Mutations in a minibinder designed against Eimeria prefoldin subunit 3

A lone tryptophan, set on a β-strand with helices nearby, marked the binding site on prefoldin subunit 3 from Eimeria. A 63-residue minibinder was mutated against this site in successive rounds, each variant being compared with the best design so far, the incumbent. All structures and binding effects reported here were computed, and none was measured.

Target sequence: MRMDDLVIPAKNGEHRNIPKAKFIEKVETFVGACNPVSVEYLFKELLQYSCNLLTLRMIFALSKDGYGKYRYMERSILEQKDTLRAKTLAIKETLSALEMLKRQRDIAKEGGDGELQTHFQLAETIHVQATVPPTDTVCLWLSADVFVEYTLQEAEDVLNKCLKCASKYLEEAEDDMEWLRTQITMTEVNISRVHNYAVSKRQLDQPAVGTGKLSHRQPEPSLIS

Starting binder: PKRVVELPEPFREFAKGKSPPPPILSDEEIEKVFEEALRSSDFFSPALLVKNKNGDPFELKSS

Computed backbone of the complex, before any changes:
């Protein structure tokens, strides 16, 4: 029994290369397919029963491992989504500041006093007031070492493209999350179905204590190898 | 192709490095920088840098 029996490999790198969970439609058939026992002996049911119990334990162990991996990926995608939302908010705030500059430029073009009074933070508790004259250009910081001088319109166009990219990435992450939650649910269902099958088989082999019957331990079958 | 601006001392804190002047980038290269920054856990938000009357640069934020 291997993990390859419980999952389907990712297709074309879909969903970050996360393997898809198989649905176990009938636990008895799936367990029997993993342990194809063909015996002509008087003890074939006992031999098959012992092999199936071992297989059920392996299915539980492998399914719990797969479940843990899916939950790890779920947390990773949630963190990515939170980061993208924070970046989206920051980009919108930058666009708002850019709009302030455009208004001041327009005021100056009409002959008014287009100076902008603002505060900036030098340190956690230190702020200074600054006066910004009207300007036709800004420097936009994109990443660690990338600073680009743009006109106000060019900066707006770039920031709007950035919003579109962020929205696209959020949608992709939401699609991956929905798919991943389906895999989690499938694994939970498989675990529950295997557990219920194992409980059902244990009850068939051990009379219920509440019925007044004596509890018997069935002898383990002798394996003829 | 777009020229990347060398920033004065107050803006070096935003760069997080003492790199030499960056190369001239095409519009396609700049777009790739944006896309990588958006997907990275280390993405620094775009910052709008302006100058005051004395020519001192600083980051402008909405109020």
């Amino acid at each position: 029994m291997r993990m390859d029996d419980l999952v389907i490999p990712a297709k074309n790198g879909e969903h970050r290369n996360i393997p898809k969970a198989k649905f176990i439609e009938k636990v008895e058939t799936f367990v029997g397919a993993c342990n194809p026992v063909s015996v002509e002996y008087l003890f074939k049911e006992l031999l098959q029963y012992s092999c199936n119990l071992l297989t059920l334990r392996m299915i539980f162990a492998l399914s719990k491992d797969g479940y843990g991996k899916y939950r790890y990926m779920e947390r990773s995608i949630l963190e990515q989504k939170d980061t993208l939302r924070a970046k989206t908010l920051a980009i919108k705030e930058t666009l708002s500041a850019l709009e302030m500059l455009k208004r001041q430029r327009d005021i100056a073009k009409e002959g008014g006093d287009g100076e902008l009074q603002t505060h900036f933070q030098l340190a956690e508790t230190i702020h200074v007031q600054a006066t910004v004259p009207p300007t036709d250009t800004v420097c936009l910081w994109l990443s660690a070492d990338v600073f680009v001088e743009y006109t106000l319109q060019e900066a707006e166009d770039v920031l709007n493209k950035c919003l579109k990219c962020a929205s696209k990435y959020l949608e992709e992450a939401e699609d991956d999350m929905e798919w991943l939650r389906t895999q989690i649910t499938m694994t939970e269902v498989n675990i529950s179905r295997v557990h219920n099958y194992a409980v059902s088989k244990r009850q068939l082999d051990q009379p219920a204590v509440g019925t007044g019957k004596l509890s018997h331990r069935q002898p383990e079958p002798s394996l003829i190898s | 192709p777009k020229r990347v601006v060398e920033l004065p001392e107050p803006f070096r804190e935003f760069a997080k490095g003492k790199s030499p002047p960056p190369p001239i980038l095409s519009d396609e290269e700049i777009e790739k920088v944006f896309e990588e920054a958006l997907r990275s856990s280390d993405f620094f938000s775009p910052a709008l840098l302006v100058k005051n009357k004395n020519g001192d640069p600083f980051e402008l934020k909405s109020s």

In the starting model, the binder's first strand paired with target C139 and W141, the tryptophan, and its N-terminal loop paired with target F147. Its second helix lay against target C162, C165 and Y169, while its second strand and tail reached target F120, A97 and L101.

In round 1, variant A47Q/K53N showed a predicted loss in affinity. Position 47, on the first strand, kept its backbone hydrogen bond and contact with target W141. Loop residue K53 had formed a salt bridge with target E115 and a backbone hydrogen bond with T131, and the shorter, neutral asparagine made neither. This was the likelier cause, although the mutations were not tested separately.

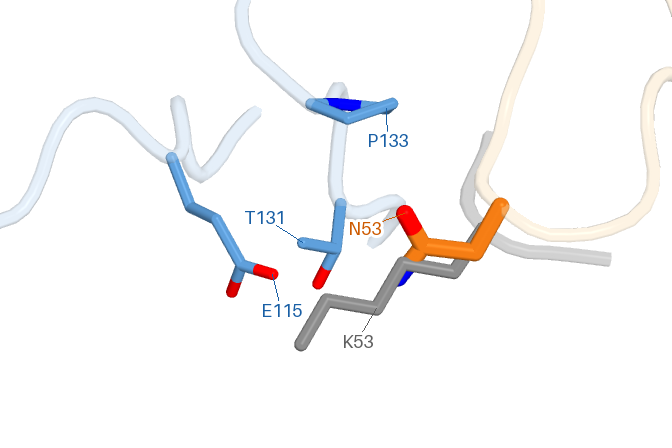
K53N near target E115, T131 and P133, with the old side chain in gray, the new one in orange and target residues in blue. Only one of the repeated predictions is pictured each time, with dashes for its possible hydrogen bonds; the text goes by what most predictions agree on, which may be fewer bonds.

When L48K/F58H was introduced in round 2, predicted binding was greatly weakened, and the binder could not be placed reliably. L48 on the first strand had rested against target A97, L98 and V138, and F58 on the second against T118, F120, A130 and V132. Both mutations brought polar groups to largely nonpolar surfaces, where burying a lysine charge would be especially costly.

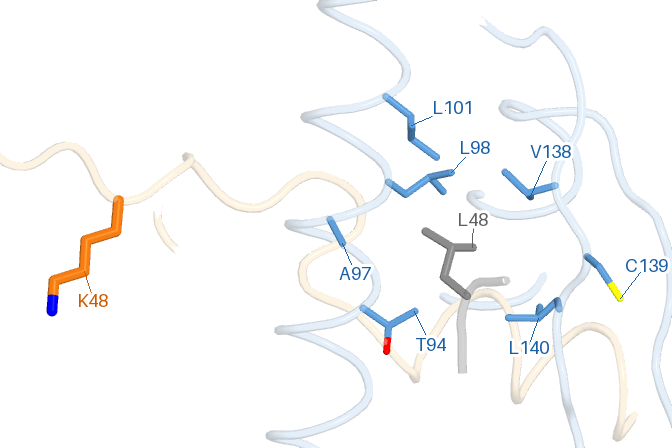
L48K laid onto the earlier pose, with target A97, L98, V138 and L140.

Mutated by R39M/E59Q in round 3, the binder was expected to bind less strongly. Methionine at position 39, in the second helix, still touched target Y169 but could not keep the arginine's salt bridge with E172. Position 59, on the second strand, had no stable contact in either form, which pointed to the lost charge pair.

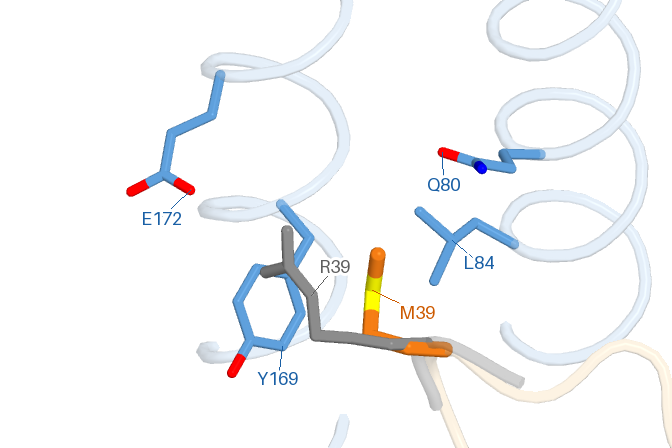
R39M with target Y169 and E172.

Round 4 tested I30Y/K51L, for a predicted loss in affinity. In the second helix, tyrosine exchanged the isoleucine's contact with target V148 for contact and a hydrogen bond with Y150. On the first strand, L51 reached target C139. However, the backbone hydrogen bonds from A37 to target K87 and from A47 to target W141 disappeared, suggesting that the new contacts came at the cost of a poorer overall fit.

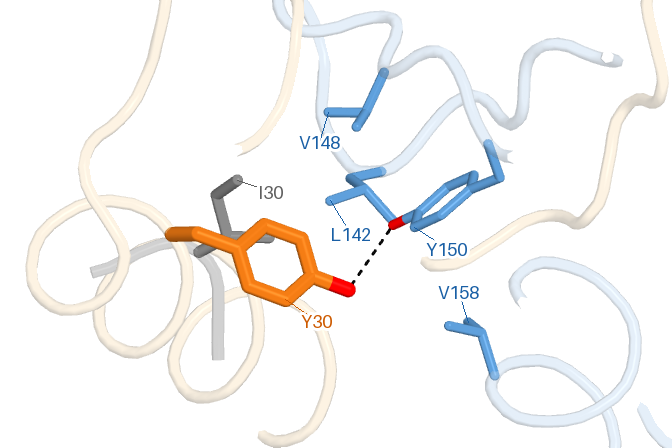
I30Y with target V148 and Y150, the old binder laid onto the new pose.

With A37P/L38M in round 5, modelled binding was much weaker and no dependable pose emerged. Both second-helix residues had hydrogen-bonded to target K87 through their backbones, and L38 had also nestled against C162, C165, A166 and Y169. Proline may have distorted the helix, or the more flexible methionine may have fitted poorly.

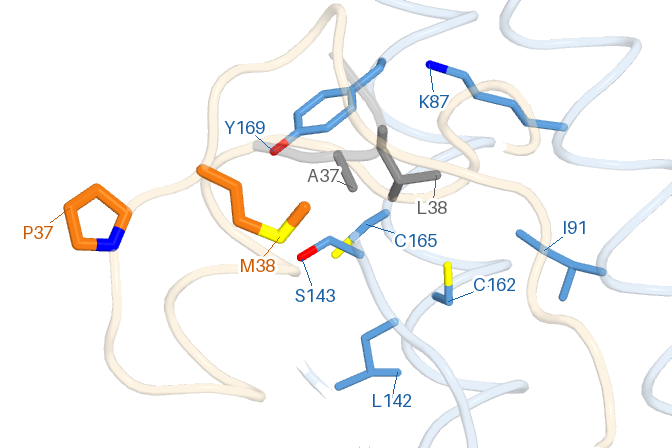
A37P/L38M laid onto the earlier pose, with target K87, C162, C165 and Y169.

The L38S/F43Y binder of round 6 was predicted to bind far less strongly, again without a reliable pose. Loop residue F43 had only grazed target K87 and L142, whereas serine at position 38 removed most of a well-packed nonpolar side chain. Rounds 5 and 6 together suggested a preference for leucine there, though neither isolated it.

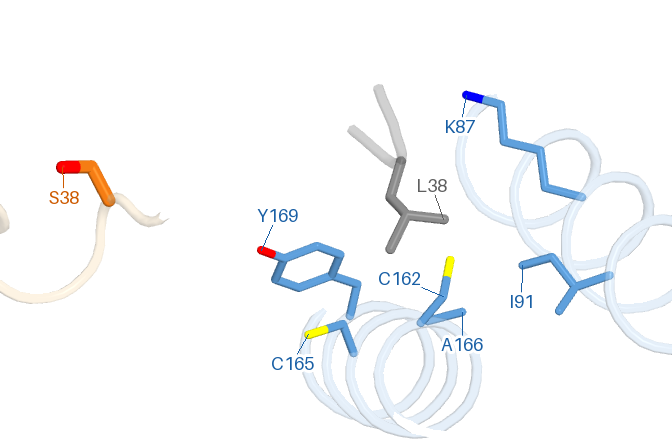
L38S laid onto the earlier pose, with target C162, C165, A166 and Y169.

In round 7, F44V/P46N gave a large computed loss in affinity and left the binding mode uncertain. In the loop before the first strand, F44 had lain against target W141, while P46 had touched I91 and hydrogen-bonded through its backbone to T94. Losing both an aromatic ring and a rigid proline may have loosened this loop.

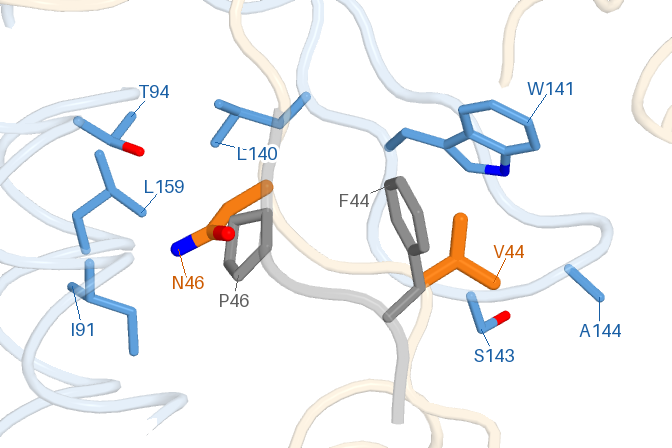
F44V/P46N with target I91, T94, W141 and S143.

When V5L/F58I was introduced in round 8, predicted binding improved. In the N-terminal loop, L5 kept its backbone hydrogen bond with target F147, and its longer side chain added contact with F147 and E149. I58 retained only target F120 among the phenylalanine's partners, while V50 gained contact with target V138. The added packing may have outweighed what was lost, but neither mutation could be credited alone. This variant became the incumbent.

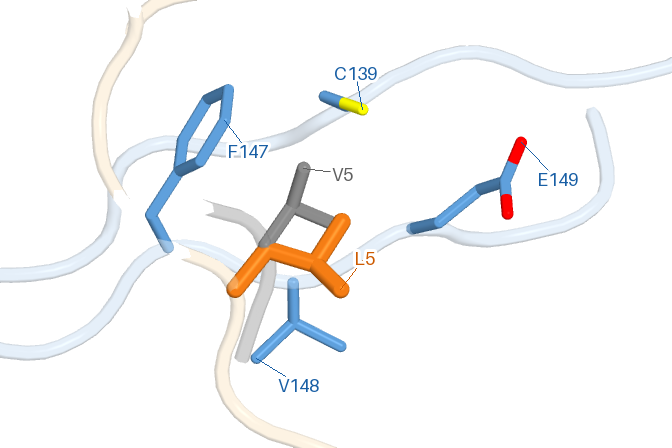
V5L with target F147 and E149.

Carrying L5I/L48M in round 9, the binder was expected to bind far less strongly, and its placement was unresolved. L5 had contacted target F147 and E149, and L48 had sat among T94, A97, L98, V138 and L140. Both replacements were hydrophobic and similar in size to leucine, so shape appeared to matter at one or both positions.

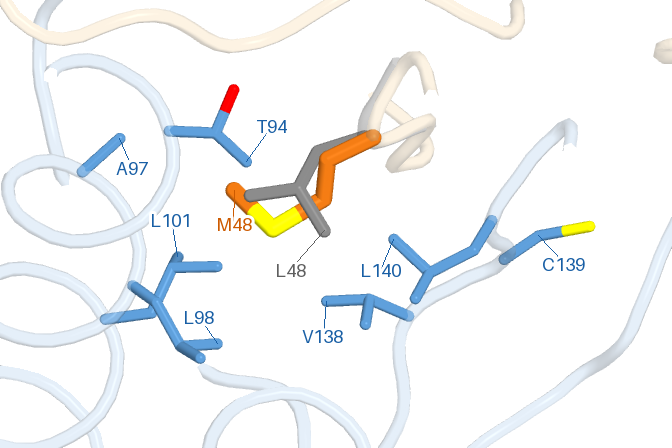
L48M with target T94, L98, V138 and L140.

Round 10 tested F11L/E59Y, with a large predicted loss in affinity. Position 11, in the first helix, still touched target W141, and Y59 only brushed target F120. F44, however, shifted from target W141 and S143 toward K87 and I91, and P21 left target D145. Weaker aromatic packing around the tryptophan was a possible cause, but the contacts did not clearly explain so large an effect.

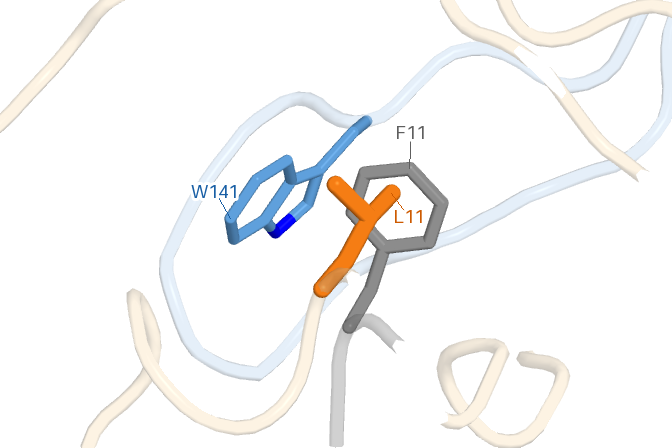
F11L with target W141.

With P8Y/D42W in round 11, computed binding was sharply weakened and no trustworthy pose was found. P8 had touched target F147, and D42 had made a backbone hydrogen bond to target K87. Bulky aromatics may have disrupted either loop, and D42W also removed a negative charge near that lysine.

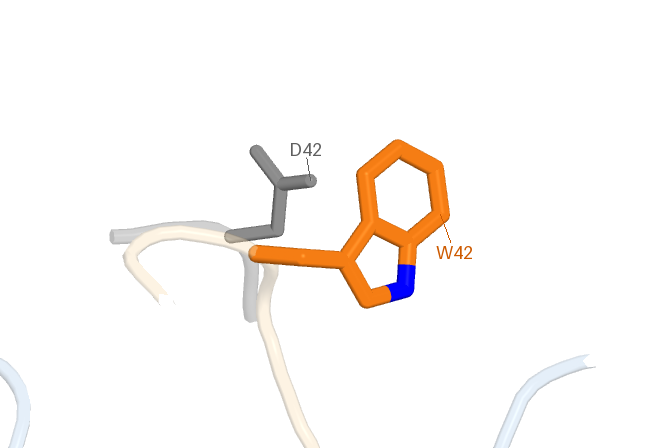
Close-up of D42W, with no target residue near enough to be drawn.

The F14Y/F43M binder of round 12 was predicted to bind less strongly. In the first helix, tyrosine gave up the phenylalanine's contact with target W141 and hydrogen-bonded to E149. M43 touched target T83 in place of A86, and E31 lost its salt bridge with target K161. The new hydrogen bond apparently did not make up for these losses.

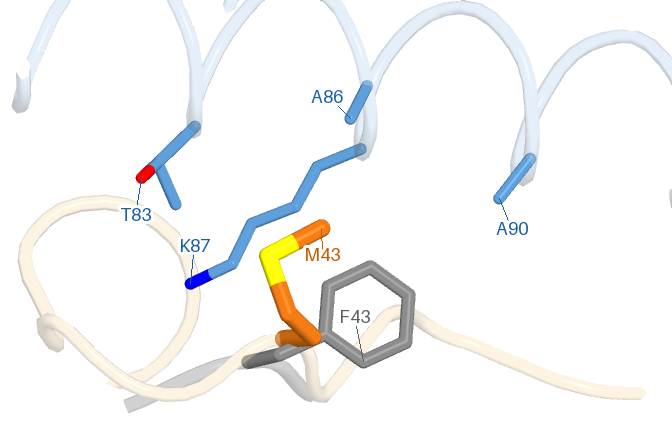
F43M with target T83, A86 and K87.

In round 13, R3M/L25Y produced a modelled loss in affinity. Position 3 made little contact in either form. Loop residue Y25 kept the leucine's contact with target V146, reached V148 and hydrogen-bonded to the backbone of D145. Meanwhile K2 lost its contacts with target V148 and Y150 and its salt bridge with E154, and this release of the N-terminus may have outweighed the gains.

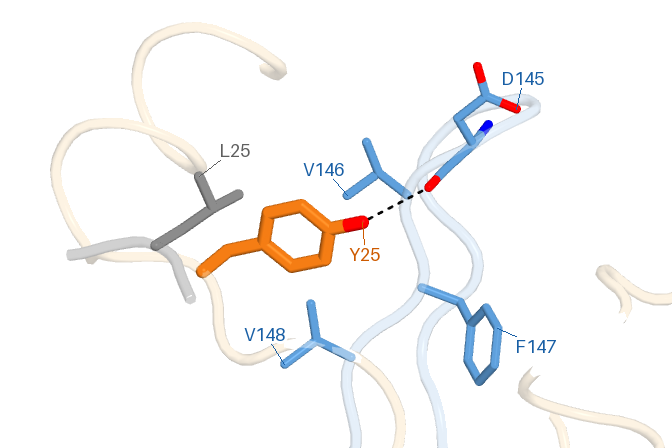
L25Y with target D145, V146 and V148.

When L7M/L49A was introduced in round 14, predicted binding was greatly weakened. M7, in the N-terminal loop, kept target W141 and F147 and added D145. A49 retained its backbone pairing with target C139 and its contact with F147. Further along, V50 lost target V138 and K53 lost its hold on target T131. The smaller alanine may have supported the first strand less well, though the contacts at the mutated positions explained little.

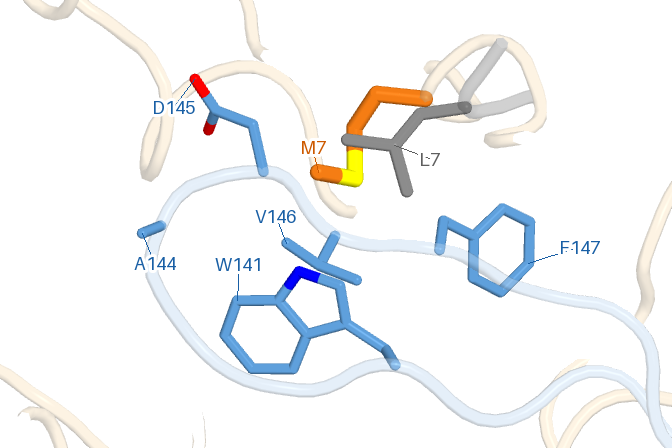
L7M with target W141, D145 and F147.

Mutated by F34I/P57W in round 15, the binder was expected to bind more strongly. In the second helix, I34 touched only target C162, where phenylalanine had also reached V158, K161 and C165. On the second strand, P57 had made no lasting contact, whereas tryptophan lay against target C139 and F147. F44 gained a backbone hydrogen bond to target K87 as L38 lost one. The new aromatic packing was a plausible source of the gain, but the smaller I34 may also have let the helix settle. Both mutations passed into the new incumbent.

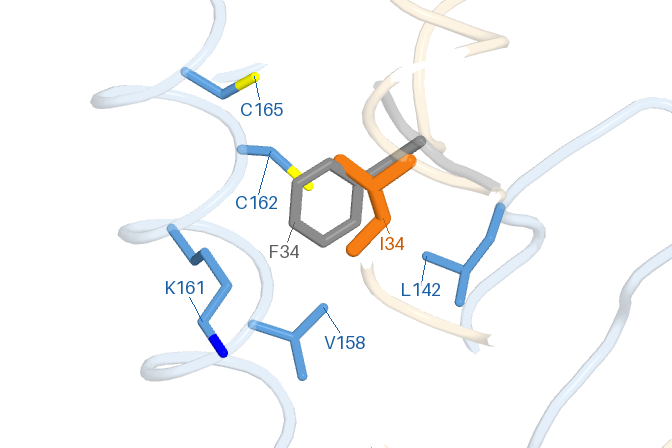
F34I with target V158, K161, C162 and C165.

Round 16 tested A37N/N52D, with essentially no predicted change in affinity, and the incumbent was retained. N37 kept the hydrogen bond to target K87, as suited a bond made by the backbone. Position 52, on the first strand, only skimmed target A130 through P133 in either form.

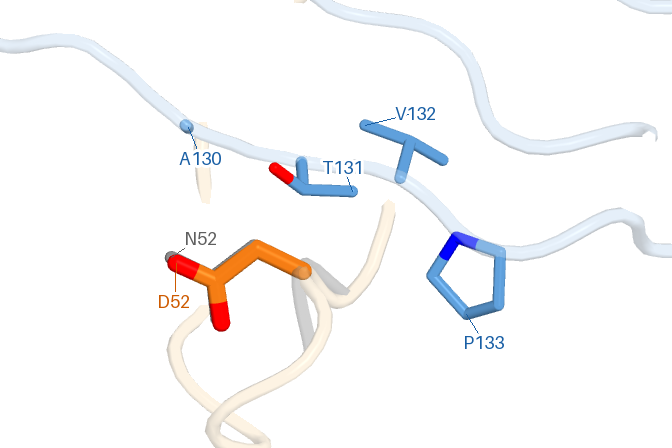
N52D with target A130, T131, V132 and P133.

With N52D/E59Q in round 17, computed binding was left about the same, and neither mutation was kept. Position 52 remained peripheral, and position 59 only grazed target F120, so their charges appeared to matter little. This supported R39M as the cause of the loss in round 3, although the background differed.

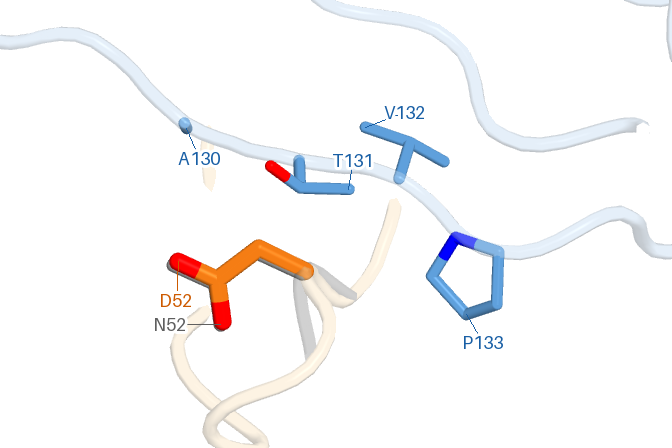
N52D beside target A130, T131, V132 and P133.

The F43K/S62A binder of round 18 was predicted to bind about as strongly as the incumbent, which stayed in place. Lysine gave up the phenylalanine's contacts with target T83 and A86. In the tail, A62 kept the backbone pairing with target E93 and replaced the serine's side-chain hydrogen bond with a nonpolar contact. Either both positions were tolerant or their effects cancelled.

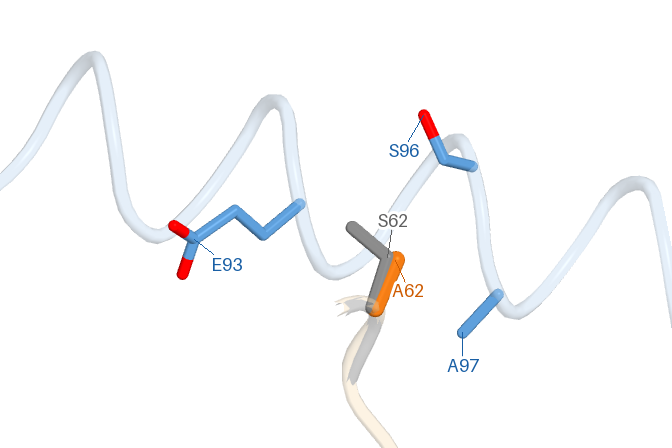
S62A with target E93, S96 and A97.

The best design overall was that of round 15, carrying V5L/F34I/P57W/F58I. Its predicted binding was far better than that of the starting binder, and its interface was modelled with confidence.

Final binder: PKRVLELPEPFREFAKGKSPPPPILSDEEIEKVIEEALRSSDFFSPALLVKNKNGDWIELKSS

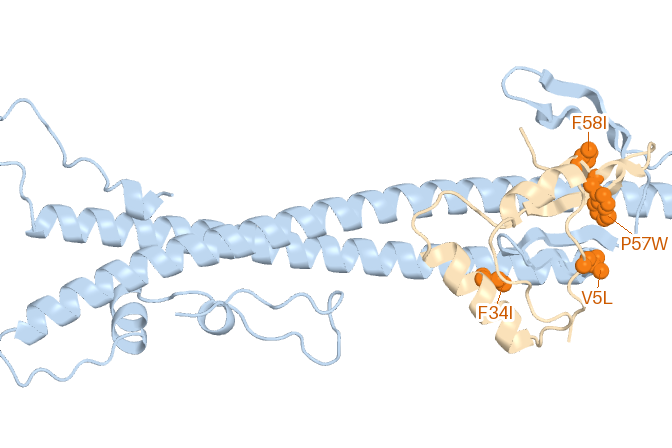
The whole final complex, with the target in pale blue, the binder in pale orange and side chains that differ from the start as orange spheres.

Because mutations came in pairs, preferences at single positions remained inferences. The predictions favored a binder that paired its backbone with target C139, W141 and F147 and covered them with nonpolar side chains: phenylalanines at 11, 14 and 44 around W141, leucines at 5, 7 and 49 against F147, and tryptophan at 57 over C139 and F147. They favored leucine at 48 against target L98, V138 and L140, and at 38 against C162 through Y169, with isoleucine sufficient at 34 and 58. Around this core, they favored K2 opposite target E154, K53 opposite E115, arginine at 39 near Y169 and E172, and an undisturbed stretch from 37 to 46 offering backbone hydrogen bonds and the charge of D42 to target K87.

Positions 43, 52, 59 and 62 appeared to leave some room for variation. The predictions argued against polar residues or even methionine at 38 and 48, proline at 37, bulky aromatics at 8 and 42, and new tyrosine hydrogen bonds gained at the expense of established packing or salt bridges.